Client: The target is the STAS/SEC14 domain-containing protein from Sphingomonas.

Target sequence: MHKLINHNQERIIEVQLTGLCSMEEFRIFTDELRAAIASFPPGDQQPATLYDFTDATIQTQEVVAAMKALAEHPAMIHRRVAMYTEGVLARRQALRISENRENMRVFKSRVEAIEWLKTV

Starting minibinder: SKKRKERLEIIKFAIQEIMKDDDVLEEYLEEYGFSPASRERIVSEFKKYLKEKGLDESDLNDPEATEEVRKELVKLLGGNPKAAKVFVN

Predicted starting complex, target first:
Amino acid sequence: MHKLINHNQERIIEVQLTGLCSMEEFRIFTDELRAAIASFPPGDQQPATLYDFTDATIQTQEVVAAMKALAEHPAMIHRRVAMYTEGVLARRQALRISENRENMRVFKSRVEAIEWLKTV
Amino acid sequence: SKKRKERLEIIKFAIQEIMKDDDVLEEYLEEYGFSPASRERIVSEFKKYLKEKGLDESDLNDPEATEEVRKELVKLLGGNPKAAKVFVN
Repeated sequence: MHKLINHNQERIIEVQLTGLCSMEEFRIFTDELRAAIASFPPGDQQPATLYDFTDATIQTQEVVAAMKALAEHPAMIHRRVAMYTEGVLARRQALRISENRENMRVFKSRVEAIEWLKTV
Repeated sequence: SKKRKERLEIIKFAIQEIMKDDDVLEEYLEEYGFSPASRERIVSEFKKYLKEKGLDESDLNDPEATEEVRKELVKLLGGNPKAAKVFVN
């Protein structure tokens, strides 16, 4: 299950993932993310993304690969992305997702993730 | 089934990460509230098991090796059902 929350003033799209994501759910999520990005007024930068993985399970290899491919897509590669999770295994997956990305980082807490996204 | 295959993939991933880095298992145990003494014992027993079997994470491409290591981890984690849940088929 996924939920998107737009923080219009901060230009941050918050994504909350709960449980195990199917590839069908992932495709729906990607369509919603593109729509959320498009809903922001033009600015110097595209809106950032904050991933909340707190209530997510460990994901399948297929979903992790798909999230990695999304992060590396030419349309997304310049966006700032923060992910946070408390679990060590989930952190290892997030690091794999972000391994080839600049401007994408993994944190242990929401506060740290938001602070990083607010820096220039 | 599709869900069973996904579950086995998740289990294989978890075991491989634990095998790659001793600190991953230690942190996992702390996460689930194992005492310092229990964490030390479990990490030591798992490292001993892997050394005696001559196993590393690349061996888990063999499903039989994955199943053997899974069973050992479930045994070691058996005092905490929540911690063991990731590894239960």

Consultant: All structures and binding effects here are computed estimates that experiments would have to confirm.

Client: What do the binder swaps I10Y and E27D do to predicted binding?

Consultant: Decline, and a large one. In the parent sequence, Ile10 rests on target Ile58 and Gln59, while Glu27 forms salt bridges with target Arg91 and Lys108. The variant has no reliable placement, so excess bulk at 10 and shorter reach at 27 are only suspects.

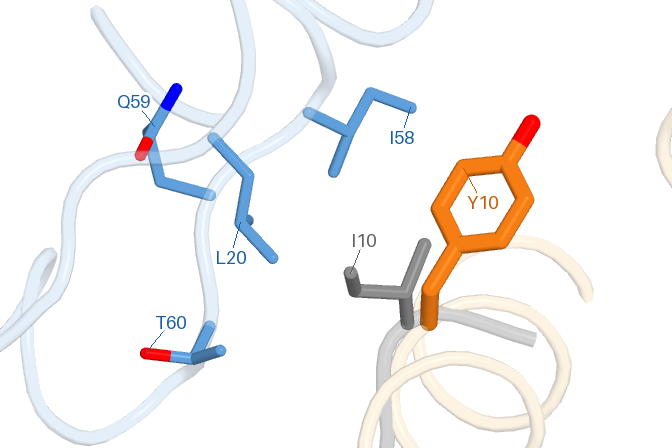
I10Y near target Leu20, Ile58, Gln59 and Thr60, with the old side chain gray, the new orange and target residues blue. Only one of the repeated predictions is pictured each time, with dashes for its possible hydrogen bonds; the text follows the consensus of the predictions, so the two can differ.

Client: Would I10L with L50V be preferred over the parent sequence?

Consultant: Yes, it is predicted to bind better, and becomes the parent sequence. Leu10 keeps target Ile58 and Gln59 and adds Leu20 and Thr60. Position 50 has no lasting target contact either way, so leucine's shape, branching farther from the backbone, is the likelier cause.

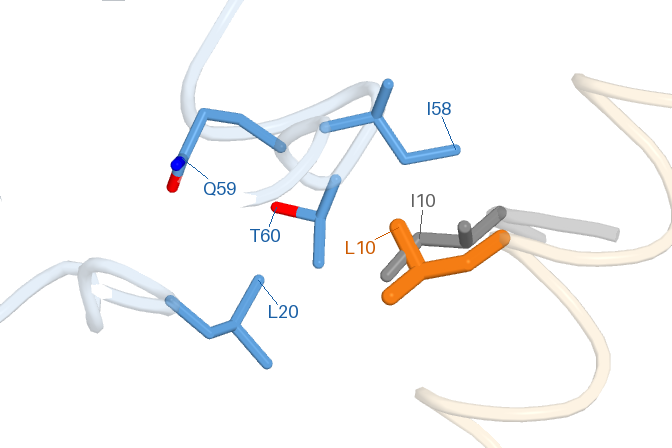
I10L beside target Leu20, Ile58, Gln59 and Thr60.

Client: After E9S, D21N and F46W, does predicted binding go down?

Consultant: Yes, sharply. Ser9 trades packing on target Thr60 and Gln61 for a hydrogen bond to Gln61's backbone, and neutral Asn21 loses the salt bridge to target Arg92. Trp46 lies off the interface but might disturb the binder's fold. The causes can't be separated.

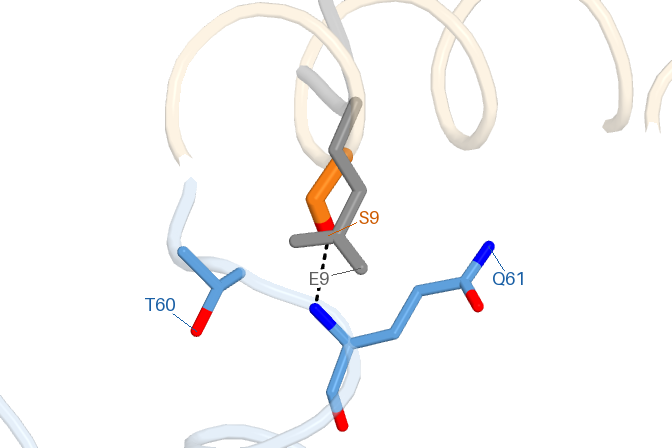
E9S beside target Thr60 and Gln61.

Client: Is F13L with E27V predicted to be enhancing, neutral or detrimental?

Consultant: Detrimental. The binder shifts: position 13 leaves target Gln93 for Gln59 and Thr60, and Leu10 comes off Ile58 and Gln59. Uncharged Val27 cannot pair with target Arg91 and only grazes Val88.

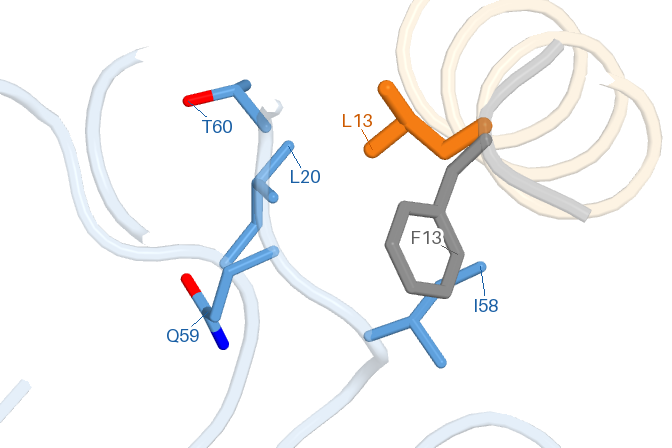
F13L near target Ile58, Gln59 and Thr60, with the old binder overlaid on the new pose.

Client: What is the predicted consequence of E6T, E9N, V24F and E31L?

Consultant: A steep decline, with no dependable pose. In the parent sequence, Glu6 and Glu9 touch target Thr60, Val24 sits against Val88 and Arg92, and Glu31 hydrogen-bonds to Val88's backbone. Phenylalanine may crowd that site, and leucine's side chain cannot hydrogen-bond.

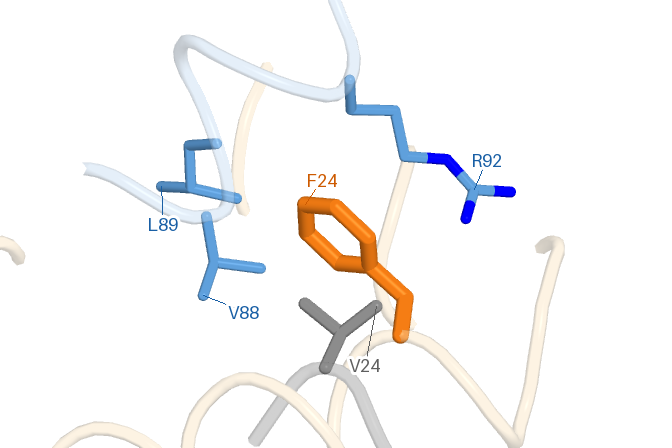
V24F near target Val88, Leu89 and Arg92.

Client: Would E6D, E9S, I18F and D56K together be preferred?

Consultant: Yes, predicted binding improves, and all four carry forward. Phe18 reaches target Leu89, which Ile18 did not, and binder Phe13 moves onto it too, plausibly burying more hydrophobic surface. Asp6 and Ser9 touch target Thr60, Ser9 bonds to Gln61's backbone, and Lys56 stays clear. Binder Asp21 loses its salt bridge here too, so neither that loss nor Ser9 necessarily explains the earlier drop.

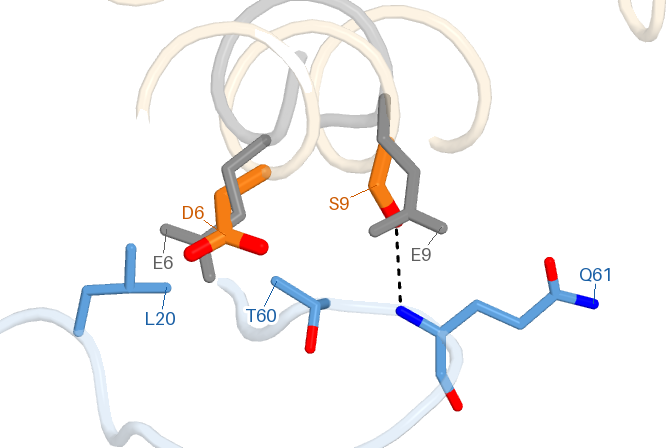
E9S and E6D near target Leu20, Thr60 and Gln61.

Client: Does predicted binding fall with K12A, F13Y, E17A and K20R?

Consultant: Yes, a long way, and the placement becomes uncertain. Binder Lys12 and Lys20 were marginal, but Phe13 lay against target Leu89, Arg92 and Gln93, and Glu17 paired with Arg92. Removing that charge or adding a hydroxyl to the ring seems more likely to matter.

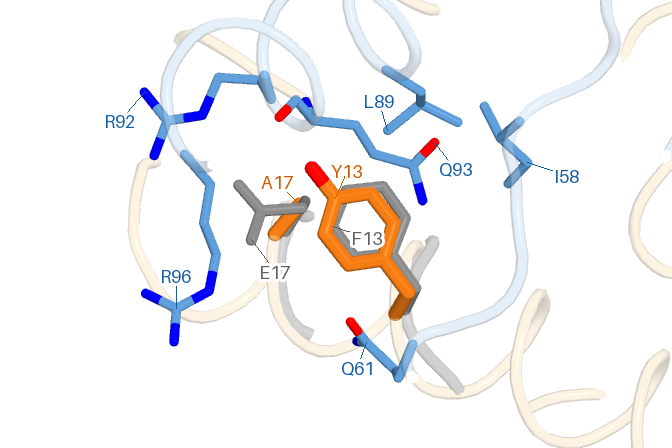
F13Y and E17A near target Leu89, Arg92 and Gln93.

Client: How would you classify the predicted effect of L10I, F13P and E31R?

Consultant: Strongly detrimental. The binder repositions, Ile10 holds none of leucine's contacts, and Pro13 leaves target Leu89, Arg92 and Gln93 for Ile58 and Gln59. Proline probably distorts the first helix. Arg31 bonds to the target backbone at Glu86 instead of Val88.

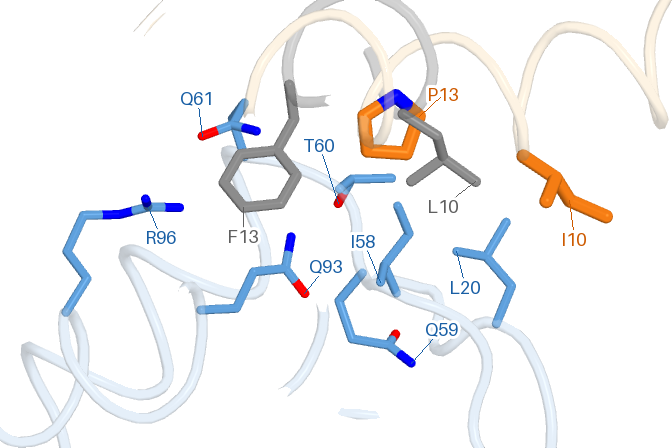
F13P and L10I near target Ile58, Gln59, Thr60 and Gln93.

Client: A verdict on the prediction on K12Q, S35T and V86L?

Consultant: Improvement, making this the parent sequence. Leu86 now brushes target Ile58 and Leu89, and binder Asp6 gains target Leu20. Gln12 grazes target Gln61 as lysine did, and position 35 stays off the interface. Such small changes don't fully explain the gain.

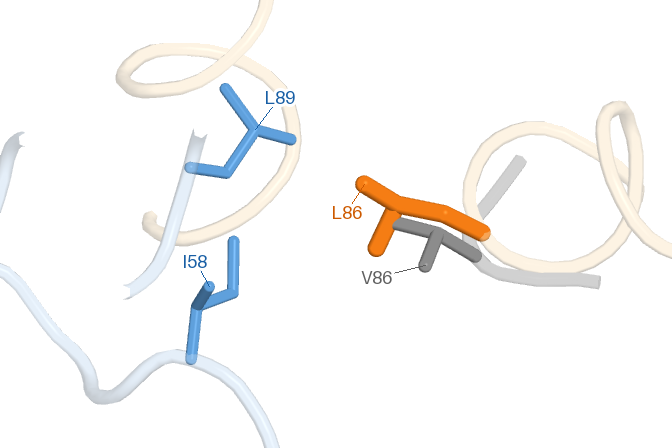
V86L near target Ile58 and Leu89.

Client: Is A14M with L86Y preferable to the parent sequence?

Consultant: No, the parent sequence is predicted to bind better. Both larger side chains reach target Ile58, but binder Phe18 loses Leu89, Phe13 loses Arg92 and Tyr28 loses Val88. The added bulk seems to displace useful neighbors.

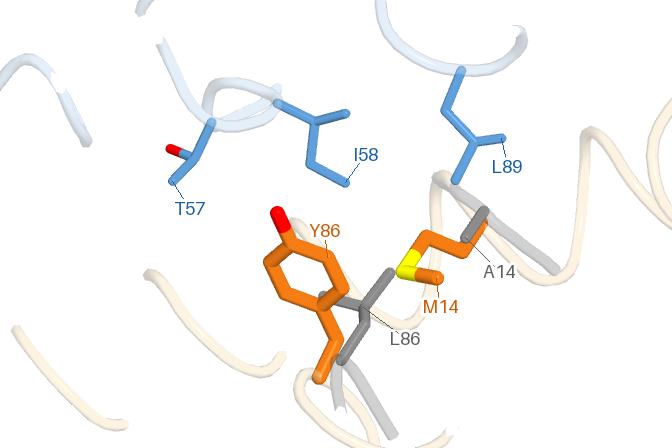
A14M and L86Y near target Ile58 and Leu89.

Client: Do D6Y, E27D, Y28F and L86F lower predicted binding?

Consultant: Yes, greatly. Asp27 keeps the charge but loses target Arg91, presumably falling short, and Phe28 loses Val88. Tyr6 retains target Leu20 and Thr60, and Phe86 sits more firmly on Ile58 and Leu89, apparently without compensating.

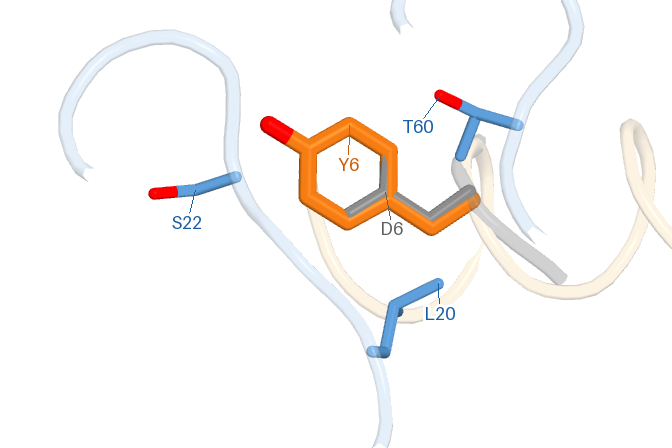
D6Y near target Leu20, Ser22 and Thr60.

Client: Enhancing, neutral or detrimental: what is expected of D6F, L10V, F13T and E31T?

Consultant: Severely detrimental. Phe6 and Val10 leave target Thr60 and pick up Thr57, Thr13 gives up the Leu89 patch for Ile58 and Gln59, and Thr31 loses the bond to Val88's backbone. Smaller side chains at 10 and 13 may anchor the helix poorly.

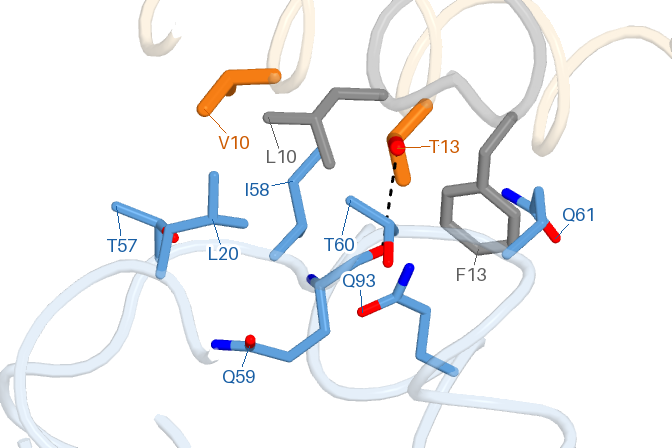
F13T and L10V near target Thr57, Ile58 and Gln59.

Client: Briefly, what is predicted for S9H, L10N, Q12N and A14E?

Consultant: Marked decline, without a trustworthy pose. Ser9 bonded to target Gln61, Gln12 skimmed it, Leu10 nestled by Leu20 and Ile58, and Ala14 faced Leu89. Putting polar or charged groups against those hydrophobic residues is probably costly.

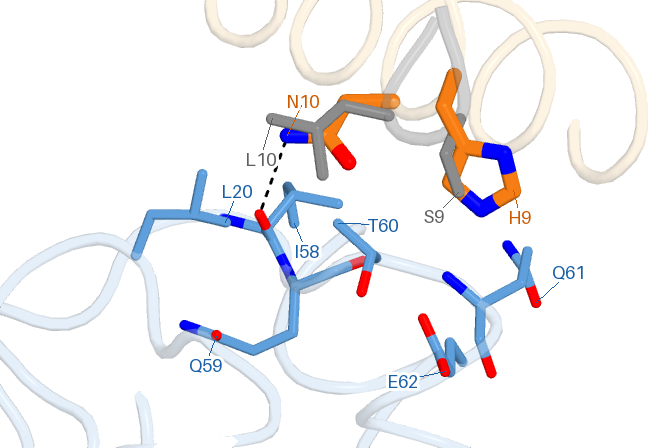
L10N and S9H near target Leu20, Ile58, Thr60 and Gln61.

Client: Would D6A with S9D be favored?

Consultant: No; neither version is predicted to bind better, so the parent sequence stays. Ala6 mostly lets go of target Leu20 and Thr60, while Asp9 keeps Thr60 and the bond to Gln61's backbone. Both positions seem tolerant, though opposing effects could cancel.

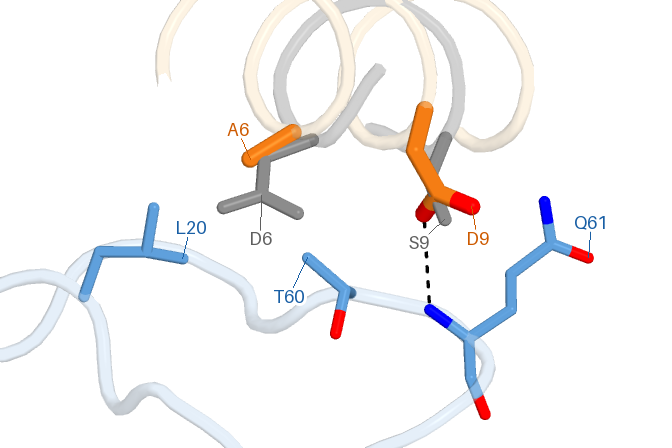
S9D and D6A near target Leu20, Thr60 and Gln61.

Client: With K2Q, S9R, L10Y and E27Q, does predicted binding drop?

Consultant: Yes, heavily. Arg9 loses target Thr60 and Gln61, Tyr10 keeps only Leu20 and Ile58, and neutral Gln27 forfeits the Arg91 salt bridge. Gln2 sheds just a faint touch on target Ser22. Bulk at 9 and 10 may unseat the helix, since binder Phe13 also leaves Leu89.

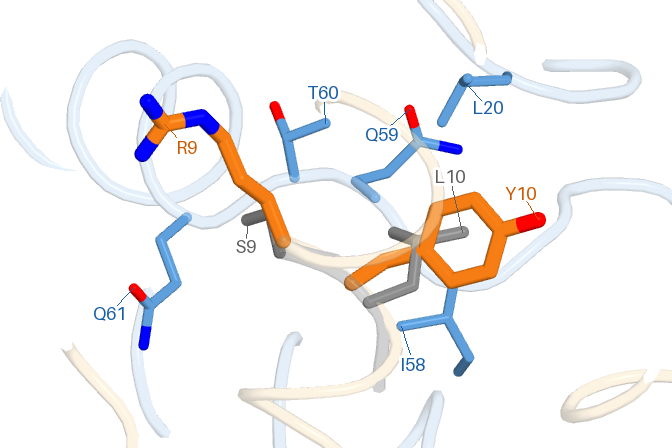
L10Y and S9R near target Leu20, Ile58, Thr60 and Gln61.

Client: Which predicted class fits F13S, Q16H, K20Q and Y28F?

Consultant: Detrimental. Ser13 hydrogen-bonds to target Gln59, Gln61 and Gln93, Gln20 bonds to Gln61 and Arg96, and His16 leans on Gln61. But the ring's packing on Leu89 and Arg92 is gone, Phe28 loses Val88, and binder Asp6 and Ser9 leave Thr60. The new bonds apparently cannot replace that packing.

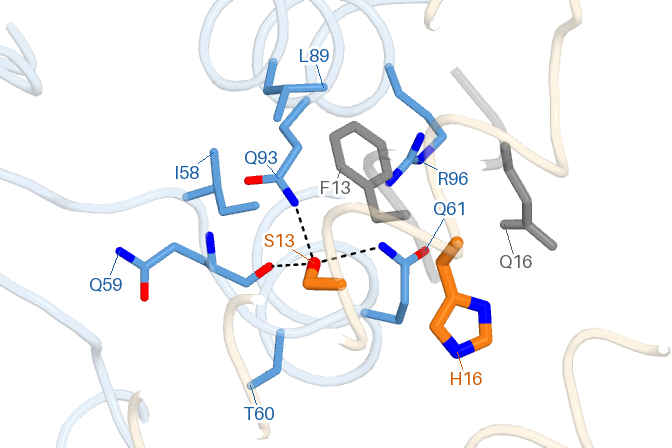
F13S and Q16H near target Gln59, Gln61, Leu89 and Gln93.

Client: What predicted effect do D6E, S9D and K20E have?

Consultant: None to speak of, so they aren't kept. Glu6 and Asp9 largely preserve the contacts around target Thr60. Glu20 adds a salt bridge to target Arg92, perhaps worth little because binder Glu17 already pairs with it.

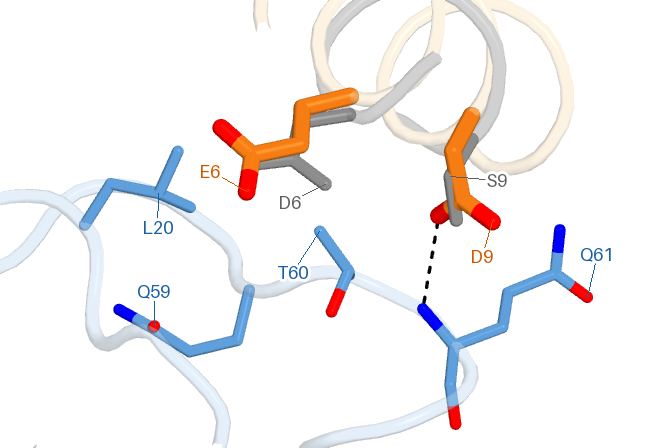
S9D and D6E near target Leu20, Thr60 and Gln61.

Client: Would L10N with E17M be preferred?

Consultant: No, the parent sequence is predicted to bind far better. Asn10 bonds to the target backbone at Ile58 and Thr60 but loses Leu20 and Gln59. Met17 touches target Leu89 and surrenders the Arg92 salt bridge. Either exchange could be responsible.

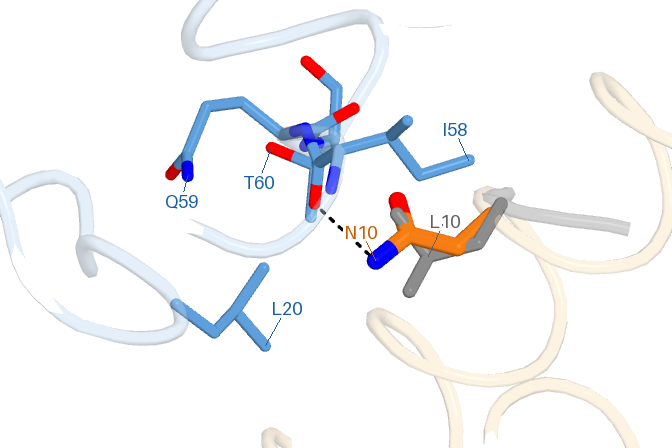
L10N near target Leu20, Ile58, Gln59 and Thr60.

Client: Which design comes out best overall?

Consultant: The one from the K12Q, S35T and V86L step, which also carries I10L, L50V, E6D, E9S, I18F and D56K. It is predicted to bind far better than the start, with a confidently modelled interface.

Final sequence: SKKRKDRLSLIQFAIQEFMKDDDVLEEYLEEYGFTPASRERIVSEFKKYVKEKGLKESDLNDPEATEEVRKELVKLLGGNPKAAKLFVN

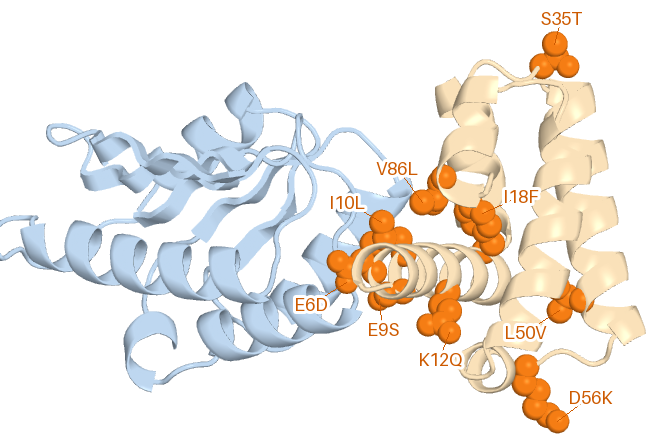
The final complex, target pale blue and binder pale orange, with side chains that differ from the start as orange spheres.

Client: What does this target want from a binder?

Consultant: The predictions favor hydrophobic packing flanked by acidic side chains, though every step combines swaps, so individual roles are inferred. On the binder's first helix, Leu10 fits target Leu20 and Ile58 through Thr60, while Phe13, a small Ala14 and Phe18 cover target Leu89. On the second, Val24 and Tyr28 cover target Val88. Glutamates at 17 and 27 reach target Arg92 and Arg91, and Glu31 bonds to Val88's backbone. Position 9 suits serine or aspartate, bonding to target Gln61's backbone, and position 6 tolerates alanine or an acid.

The predictions argue against polar or aromatic residues at 10, replacing Phe13, shortening or neutralizing Glu17 or Glu27, and added bulk at 14 and 86.